User: The target is the molybdopterin synthase catalytic subunit from Oceanococcus atlanticus: MEADMHLTHNAIALEPLLASTSNACGASLLFTGTVREHNEGRPVNGMRYTAHEPLAEKALAEICREAEQQFAVATCHIVHRLGELRLGDISVAIVVHSAHRAAAYEASRFAIEALKARVPIFKQEFYTDGDARYLDGQTLDAAL

The starting binder is a nanobody: EVQLVESGGGLVQAGGSLRLSCVASGIGADLVAVAWYRQPPGNERDWVATIFRGLKYYADSVKGRFTVSRDNAKNTLYLQMNSLEPEDTATYYCWDVRRQIWGQGTLVTVSS

Predicted structure:
């Protein structure tokens, strides 16, 4: 499971992420980010995610390793979807498997915050009035 | 709209150096997340170097020989290439990560 890609152009499959636990784990925590219908009061009809794929893959792998080591969780996996997404589509999933729930919450929060701070993934919103804009200067961080 | 223009390519002997420039222009142009790629003759584009959030990243094949930098006042990205080898022969491209915009490229030929 650790050899899986952290970026995909396809819909994110949640079931394999949840199933990657082990008998040593008593807690699993899943975080998802989804495309919402509003941004700053404007109706949104879709989103496009772009990335520096080599660096994003490396950064996501590092974050997962750091989360596992720092919080002693068995597994931290991150998958981020790229390309054009519609309302309700899952853009990112983070799963943590651990012996106990406290470490899982800490690892998950660390992972999402590190992703936003370090990973070169960017988003462009499409509005229902037909306007399409990159959020230049608004989202230089991860697209969550 | 935003455009990227590379320059500084040319013919150089093995062991030599070149400095490439990439100027970003147009309304809203910036160098927030920009990278260098190269396309050797008959091959696909390969990642070379990126500057992101003030940090510099390099492909293994160029570490220690190439240095990426930028001058935000001039909206210019640089690639300093030292100890050039014939395998570095390629068209070098500047790429804006957010906008997915490529420059037109500048040819570097390294002779043996």
């Amino acid at each position: 499971m650790e050899a899986d890609m952290h970026l995909t152009h396809n819909a994110i499959a949640l079931e394999p992420l949840l199933a990657s636990t082990s008998n040593a784990c008593g807690a699993s925590l899943l975080f998802t980010g989804t495309v919402r219908e509003h941004n700053e009061g404007r109706p949104v009809n879709g989103m496009r995610y772009t990335a520096h794929e080599p660096l994003a893959e490396k950064a996501l792998a590092e974050i997962c390793r750091e989360a596992e080591q720092q919080f002693a969780v068995a597994t931290c996996h991150i998958v981020h979807r790229l390309g054009e997404l519609r309302l309700g589509d899952i853009s990112v999933a983070i799963v943590v498997h651990s012996a106990h729930r406290a470490a899982a919450y800490e690892a998950s929060r660390f992972a999402i915050e590190a992703l936003k701070a370090r990973v070169p993934i960017f988003k462009q919103e499409f509005y229902t009035d037909g306007d399409a804009r990159y959020l230049d200067g608004q989202t230089l961080d991860a697209a969550l | 709209e935003v455009q990227l223009v590379e320059s500084g390519g040319g013919l150089v002997q093995a062991g030599g150096s070149l400095r490439l420039s990439c100027v970003a222009s147009g309304i809203g142009a910036d160098l927030v997340a920009v990278a260098w790629y190269r396309q050797p003759p008959g091959n696909e584009r390969d990642w070379v170097a990126t500057i992101f959030r003030g940090l510099k990243y390099y492909a293994d094949s160029v570490k220690g020989r190439f240095t990426v930098s930028r001058d935000n006042a001039k909206n210019t990205l640089y690639l300093q290439m030292n100890s050039l080898e014939p395998e570095d022969t390629a068209t070098y491209y500047c790429w804006d990560v957010r906008r997915q915009i490529w420059g037109q490229g500048t040819l570097v030929t390294v002779s043996s």

Where does it sit?

Advisor: All structures and outcomes here are computed predictions, and none is a measurement. Numbering is sequential along each chain, without an antibody scheme.

The binder's CDR3 lies against target T50, A51, H52 and F122, reaching Y134 and D136. Its framework W47 covers target H52, P54 and L55, while CDR2 spans from target H52 and L55 to A117, V119, P120 and F122.

User: What does Y57S/R99K do to the binder?

Advisor: It ranks far lower than the start, our first baseline. Y57 in CDR2 rests against target L55, while R99 in CDR3 has no consistent partner. Serine may be too short to cover that leucine, but the variant has no reliable pose to check.

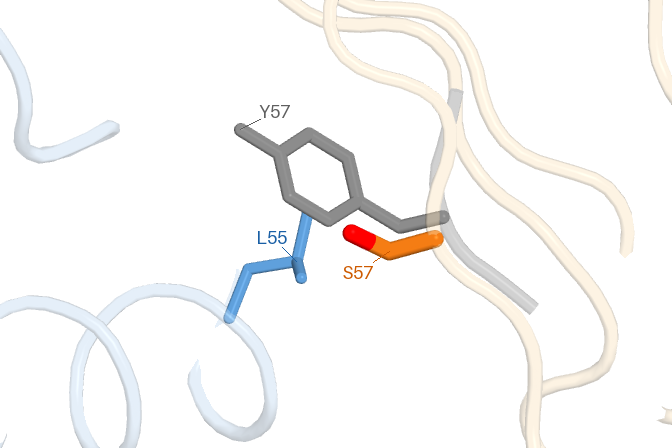
Y57S near target L55, with the old side chain gray, the new one orange and target residues blue. Only one of the repeated predictions is pictured each time, with dashes for its possible hydrogen bonds; the text follows the consensus of the predictions, so the two can differ.

User: What about D30N/L55Y?

Advisor: This pair underperforms in silico. Neither binder residue, D30 in CDR1 or L55 in CDR2, steadily touches the target in the baseline, and the variant's placement is uncertain. Contacts don't explain the loss.

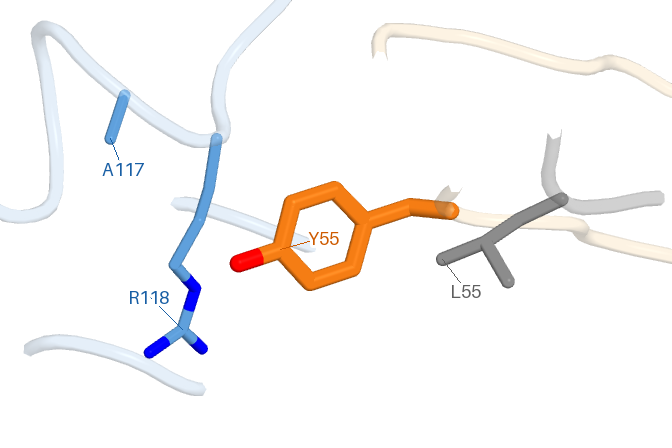
Binder L55Y beside target A117 and R118.

User: And R53G/R98Y?

Advisor: It is computed to be strongly unfavorable. Binder R53 hydrogen-bonds to the backbone of target A117, and binder R98 forms a salt bridge with target D136. Glycine has no side chain and tyrosine no charge, so either loss could matter. No dependable pose emerges.

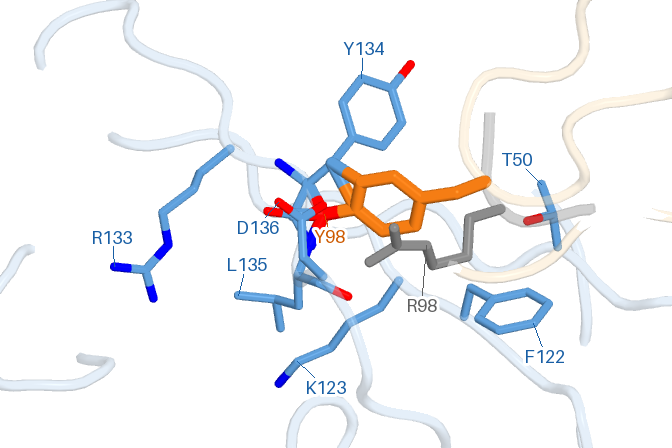
R98Y among target T50, F122, Y134 and D136.

User: How does A29S/R53K fare?

Advisor: It ranks higher and becomes the baseline. Lysine keeps the positive charge and the bond to target A117, while binder position 29 still has no steady contact. Binder V32 newly meets target F122, which may help, though neither substitution can be credited alone.

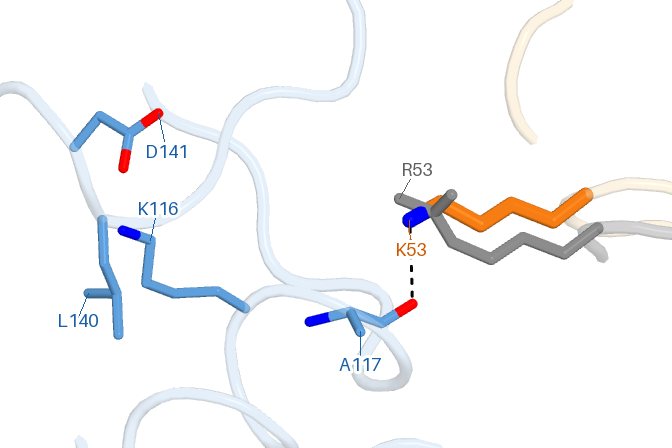
R53K beside target K116 and A117.

User: What happens with D30P/V97L?

Advisor: The modelled interaction gets much weaker, with no trustworthy placement. V97 in CDR3 nestles against target A51, H52 and F122, where leucine's different branching may fit poorly. Binder D30 has no steady contact, but proline could distort CDR1.

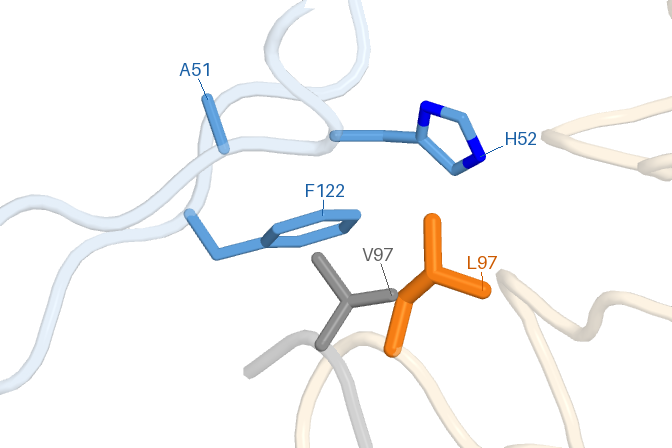
V97L against target A51, H52 and F122.

User: And V97I/R98I?

Advisor: This variant ranks lower. Binder I97 keeps valine's neighbors and adds a backbone hydrogen bond to target T50. Binder I98 retains target T50 and F122 but gives up the D136 salt bridge, a possible cost. Binder V32 also leaves target F122, and K53 switches its bond from target A117 to K116.

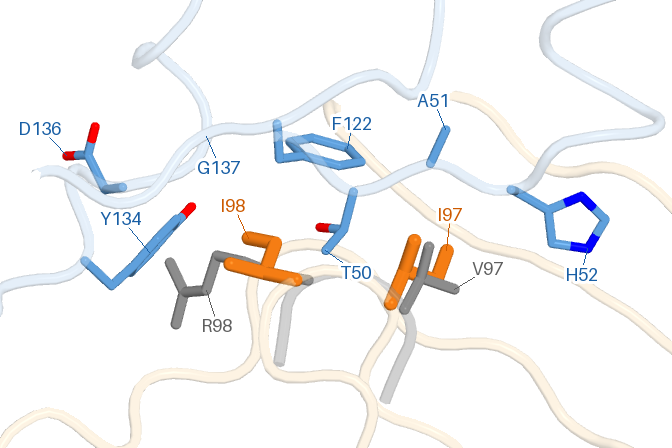
V97I and R98I with target T50, H52, F122 and D136.

User: What about Y57R/R98I?

Advisor: It outperforms the baseline in silico, and both substitutions carry forward. Binder R57 still lies against target L55, presumably through its long hydrocarbon stem. Binder I98 loses the salt bridge but adds packing and a backbone hydrogen bond with target Q124. Elsewhere, binder Y37 bonds to target H52, and binder K53 trades target A117 for the backbones of K116 and V119. The salt bridge thus appears dispensable.

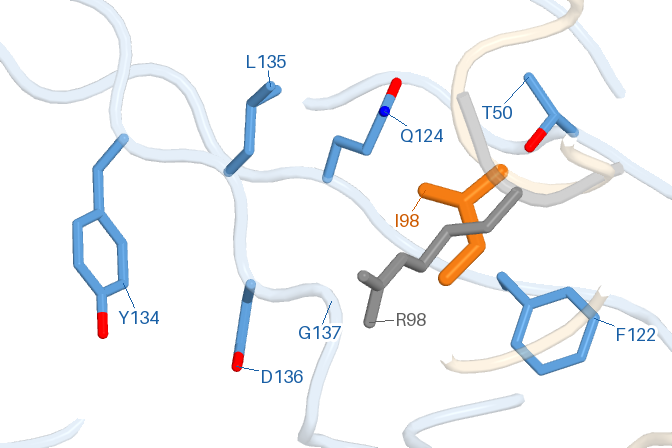
R98I among target T50, F122, Q124 and D136.

User: How does L55D/R57W compare?

Advisor: It ranks far lower and cannot be placed reliably. In this baseline, binder L55 leans on target R118, and binder R57 on target L55. Aspartate could pair with arginine but sacrifices nonpolar surface, and tryptophan may be too bulky.

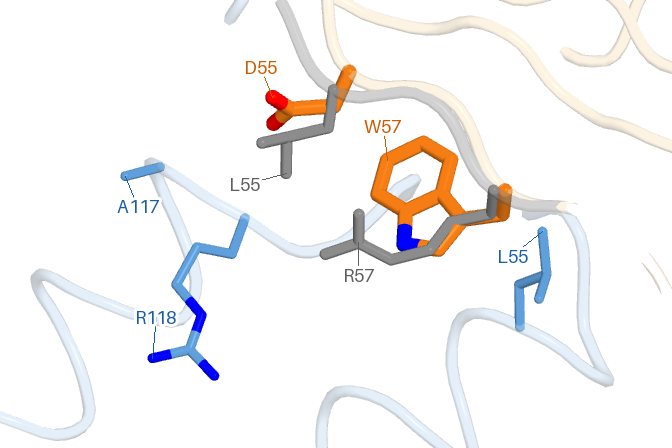
Binder L55D and R57W near target L55, A117 and R118.

User: And T50A/V97I?

Advisor: The modelled interaction gets stronger, making this the baseline. In CDR2, alanine gives up threonine's hydrogen bond to target H52 and only grazes H52 and L55. Binder I97 keeps valine's contacts, and W47 gains target P54, although the bonds from binder Y37 and Q100 disappear and binder K63 nears the like-charged target K58. Since V97I also appears in a losing pair, context seems to matter: perhaps shrinking one neighbor of target H52 accommodates enlarging another.

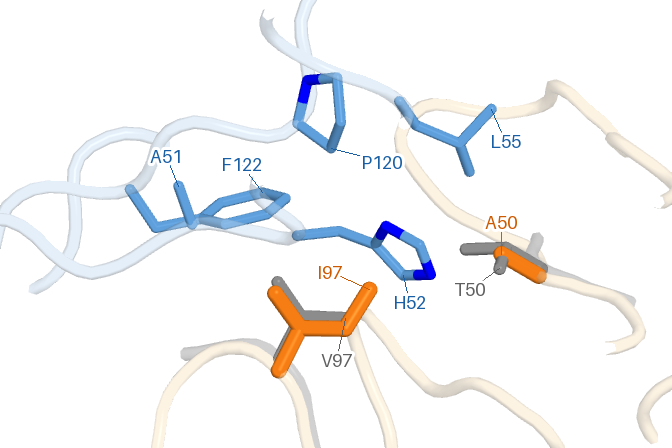
Binder T50A and V97I around target A51, H52, L55 and F122.

User: What does W95F/I98V do?

Advisor: The ranking is essentially unchanged, so the baseline stays. In CDR3, F95 loses tryptophan's contact with target H52, while V98 keeps target T50 and F122 and exchanges Y134 for Q124. Hydrogen bonds from binder Y37 and Q100 return, possibly offsetting the losses.

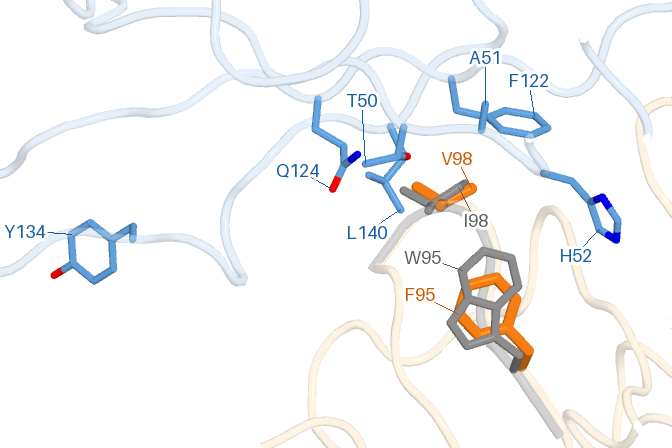
W95F and I98V with target H52, F122, Q124 and Y134.

User: What about A35Q/I98L?

Advisor: It underperforms badly in silico, leaving no credible pose. Binder A35 just brushes target H52 and may lack room for glutamine. Binder I98 sits against target F122 and Y134, where leucine's shape may fit less well.

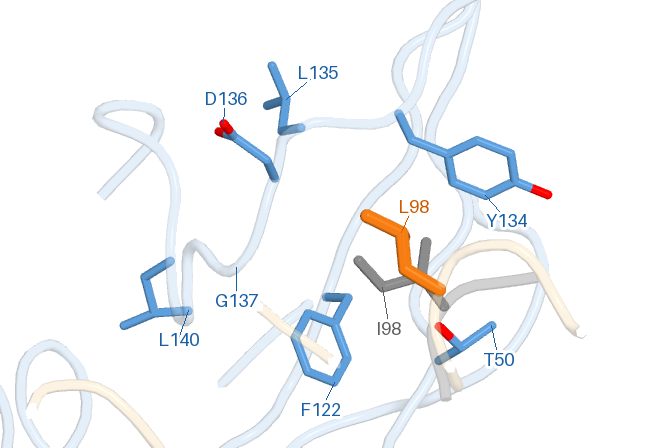
I98L near target T50, F122 and Y134.

User: And K53R/I98R?

Advisor: Restoring both starting arginines is computed to be highly unfavorable. Binder K53 bonds to the backbones of target K116 and V119, and both it and I98 touch target F122. Two arginines might now crowd that area, though the variant's pose is too uncertain to tell.

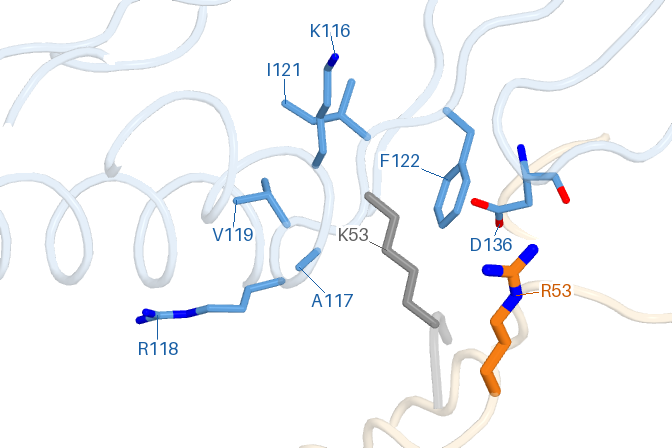
K53R laid onto the baseline pose, near target K116, V119 and F122.

User: How does R57Y/W95F fare?

Advisor: It ranks lower. Tyrosine still meets target L55, but phenylalanine loses target H52. Binder K53 also stops touching target F122, and binder L55 leaves target R118. W95F is tolerated alongside I98V, which hints that arginine suits position 57 better, without isolating it.

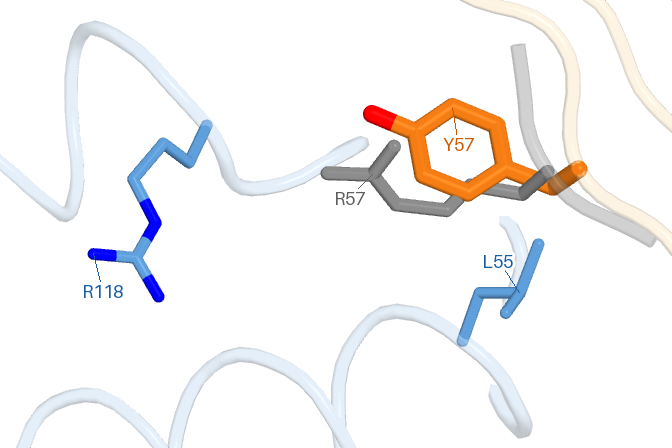
R57Y beside target L55 and R118.

User: What happens with D30T/R57G?

Advisor: The modelled interaction becomes far weaker. Binder position 30 still has no steady partner, and G57 only skims target L55 and K58. The pose shifts: despite some new contacts, binder W47 loses target L55 and K53 loses both backbone bonds. A long side chain at 57 may help hold the orientation.

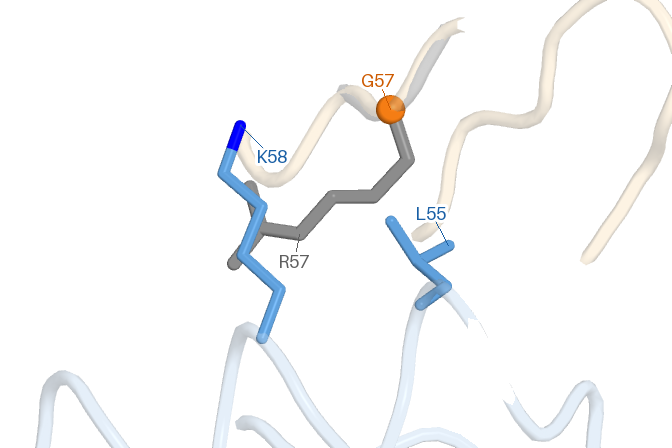
R57G near target L55 and K58, with the old binder laid onto the new pose.

User: And I27Y/A33L?

Advisor: This ranks far below the baseline, without a convincing pose. In CDR1, I27 makes no regular contact, whereas A33 touches target F122. Where a methyl group already reaches the ring, leucine may collide with it.

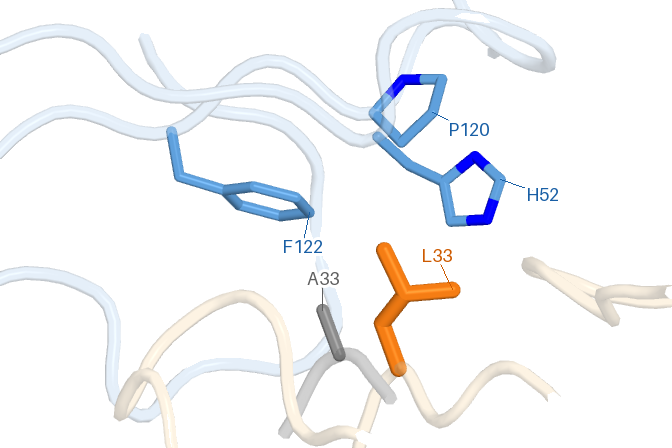
A33L near target H52, P120 and F122.

User: What about A33L/Q100Y?

Advisor: It is computed to be very unfavorable, and its placement is unresolved. Binder Q100 lies against target T50, where tyrosine could be awkward. Both variants containing A33L fare poorly, which supports crowding at target F122, although neither tests it alone.

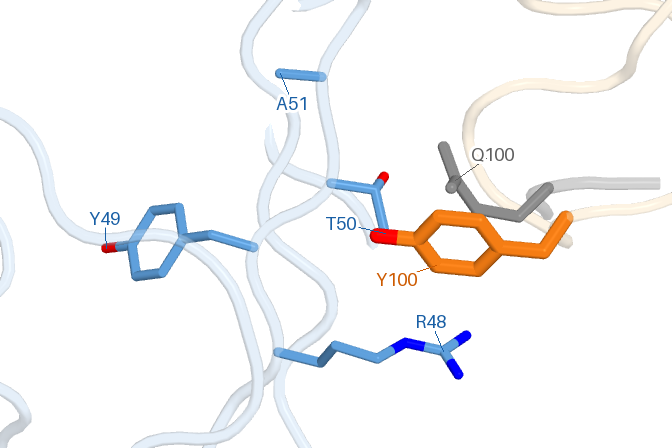
Q100Y laid onto the baseline pose, near target R48, T50 and A51.

User: And A50G/K53E?

Advisor: It underperforms by a wide margin in silico, with no settled pose. Glutamate cannot replace lysine as a hydrogen-bond donor to the backbone carbonyls of target K116 and V119. Glycine also removes binder A50's light contact with target H52 and L55, and may loosen CDR2.

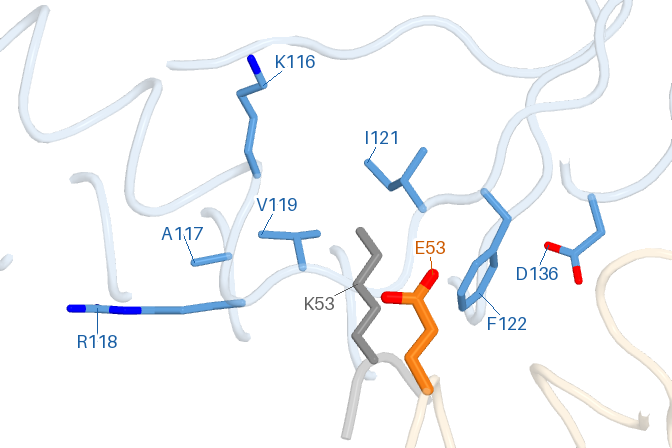
K53E among target K116, V119, F122 and D136.

User: Which design is best overall, and what does this target want?

Advisor: The best carries A29S/T50A/R53K/Y57R/V97I/R98I and ranks far higher than the start, with a confidently predicted interface: EVQLVESGGGLVQAGGSLRLSCVASGIGSDLVAVAWYRQPPGNERDWVAAIFKGLKRYADSVKGRFTVSRDNAKNTLYLQMNSLEPEDTATYYCWDIIRQIWGQGTLVTVSS

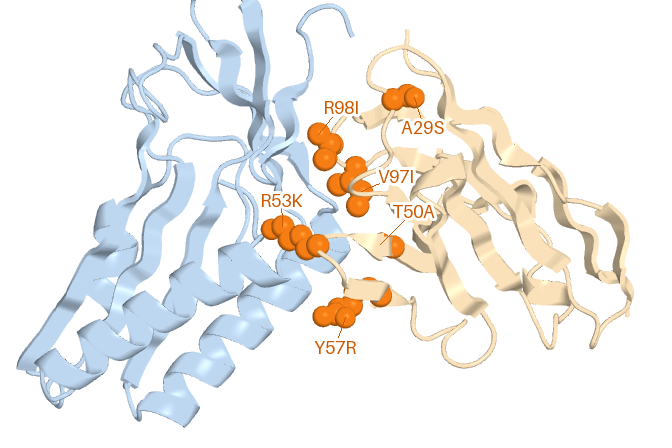
The whole final complex, target pale blue and binder pale orange, with side chains that differ from the start as orange spheres.

The predictions favor close nonpolar packing around target H52, L55 and F122. In CDR3, that means beta-branched residues at 97 and 98, both isoleucine in the best design, with their backbones hydrogen-bonded to target T50. Binder Y37, W47 and W95 surround target H52 with aromatic rings, and binder F52 covers target P120.

In CDR2, they favor lysine at 53 for the target's backbone carbonyls, arginine at 57 across target L55, leucine at 55 against target R118, and a small alanine at 50.

They disfavor variants with bulk at binder 33 or 35, leucine at 97 or 98, acids at 53 or 55, very short residues or tryptophan at 57, or arginines restored at both 53 and 98. Because the substitutions come in pairs, each single-position preference remains an inference.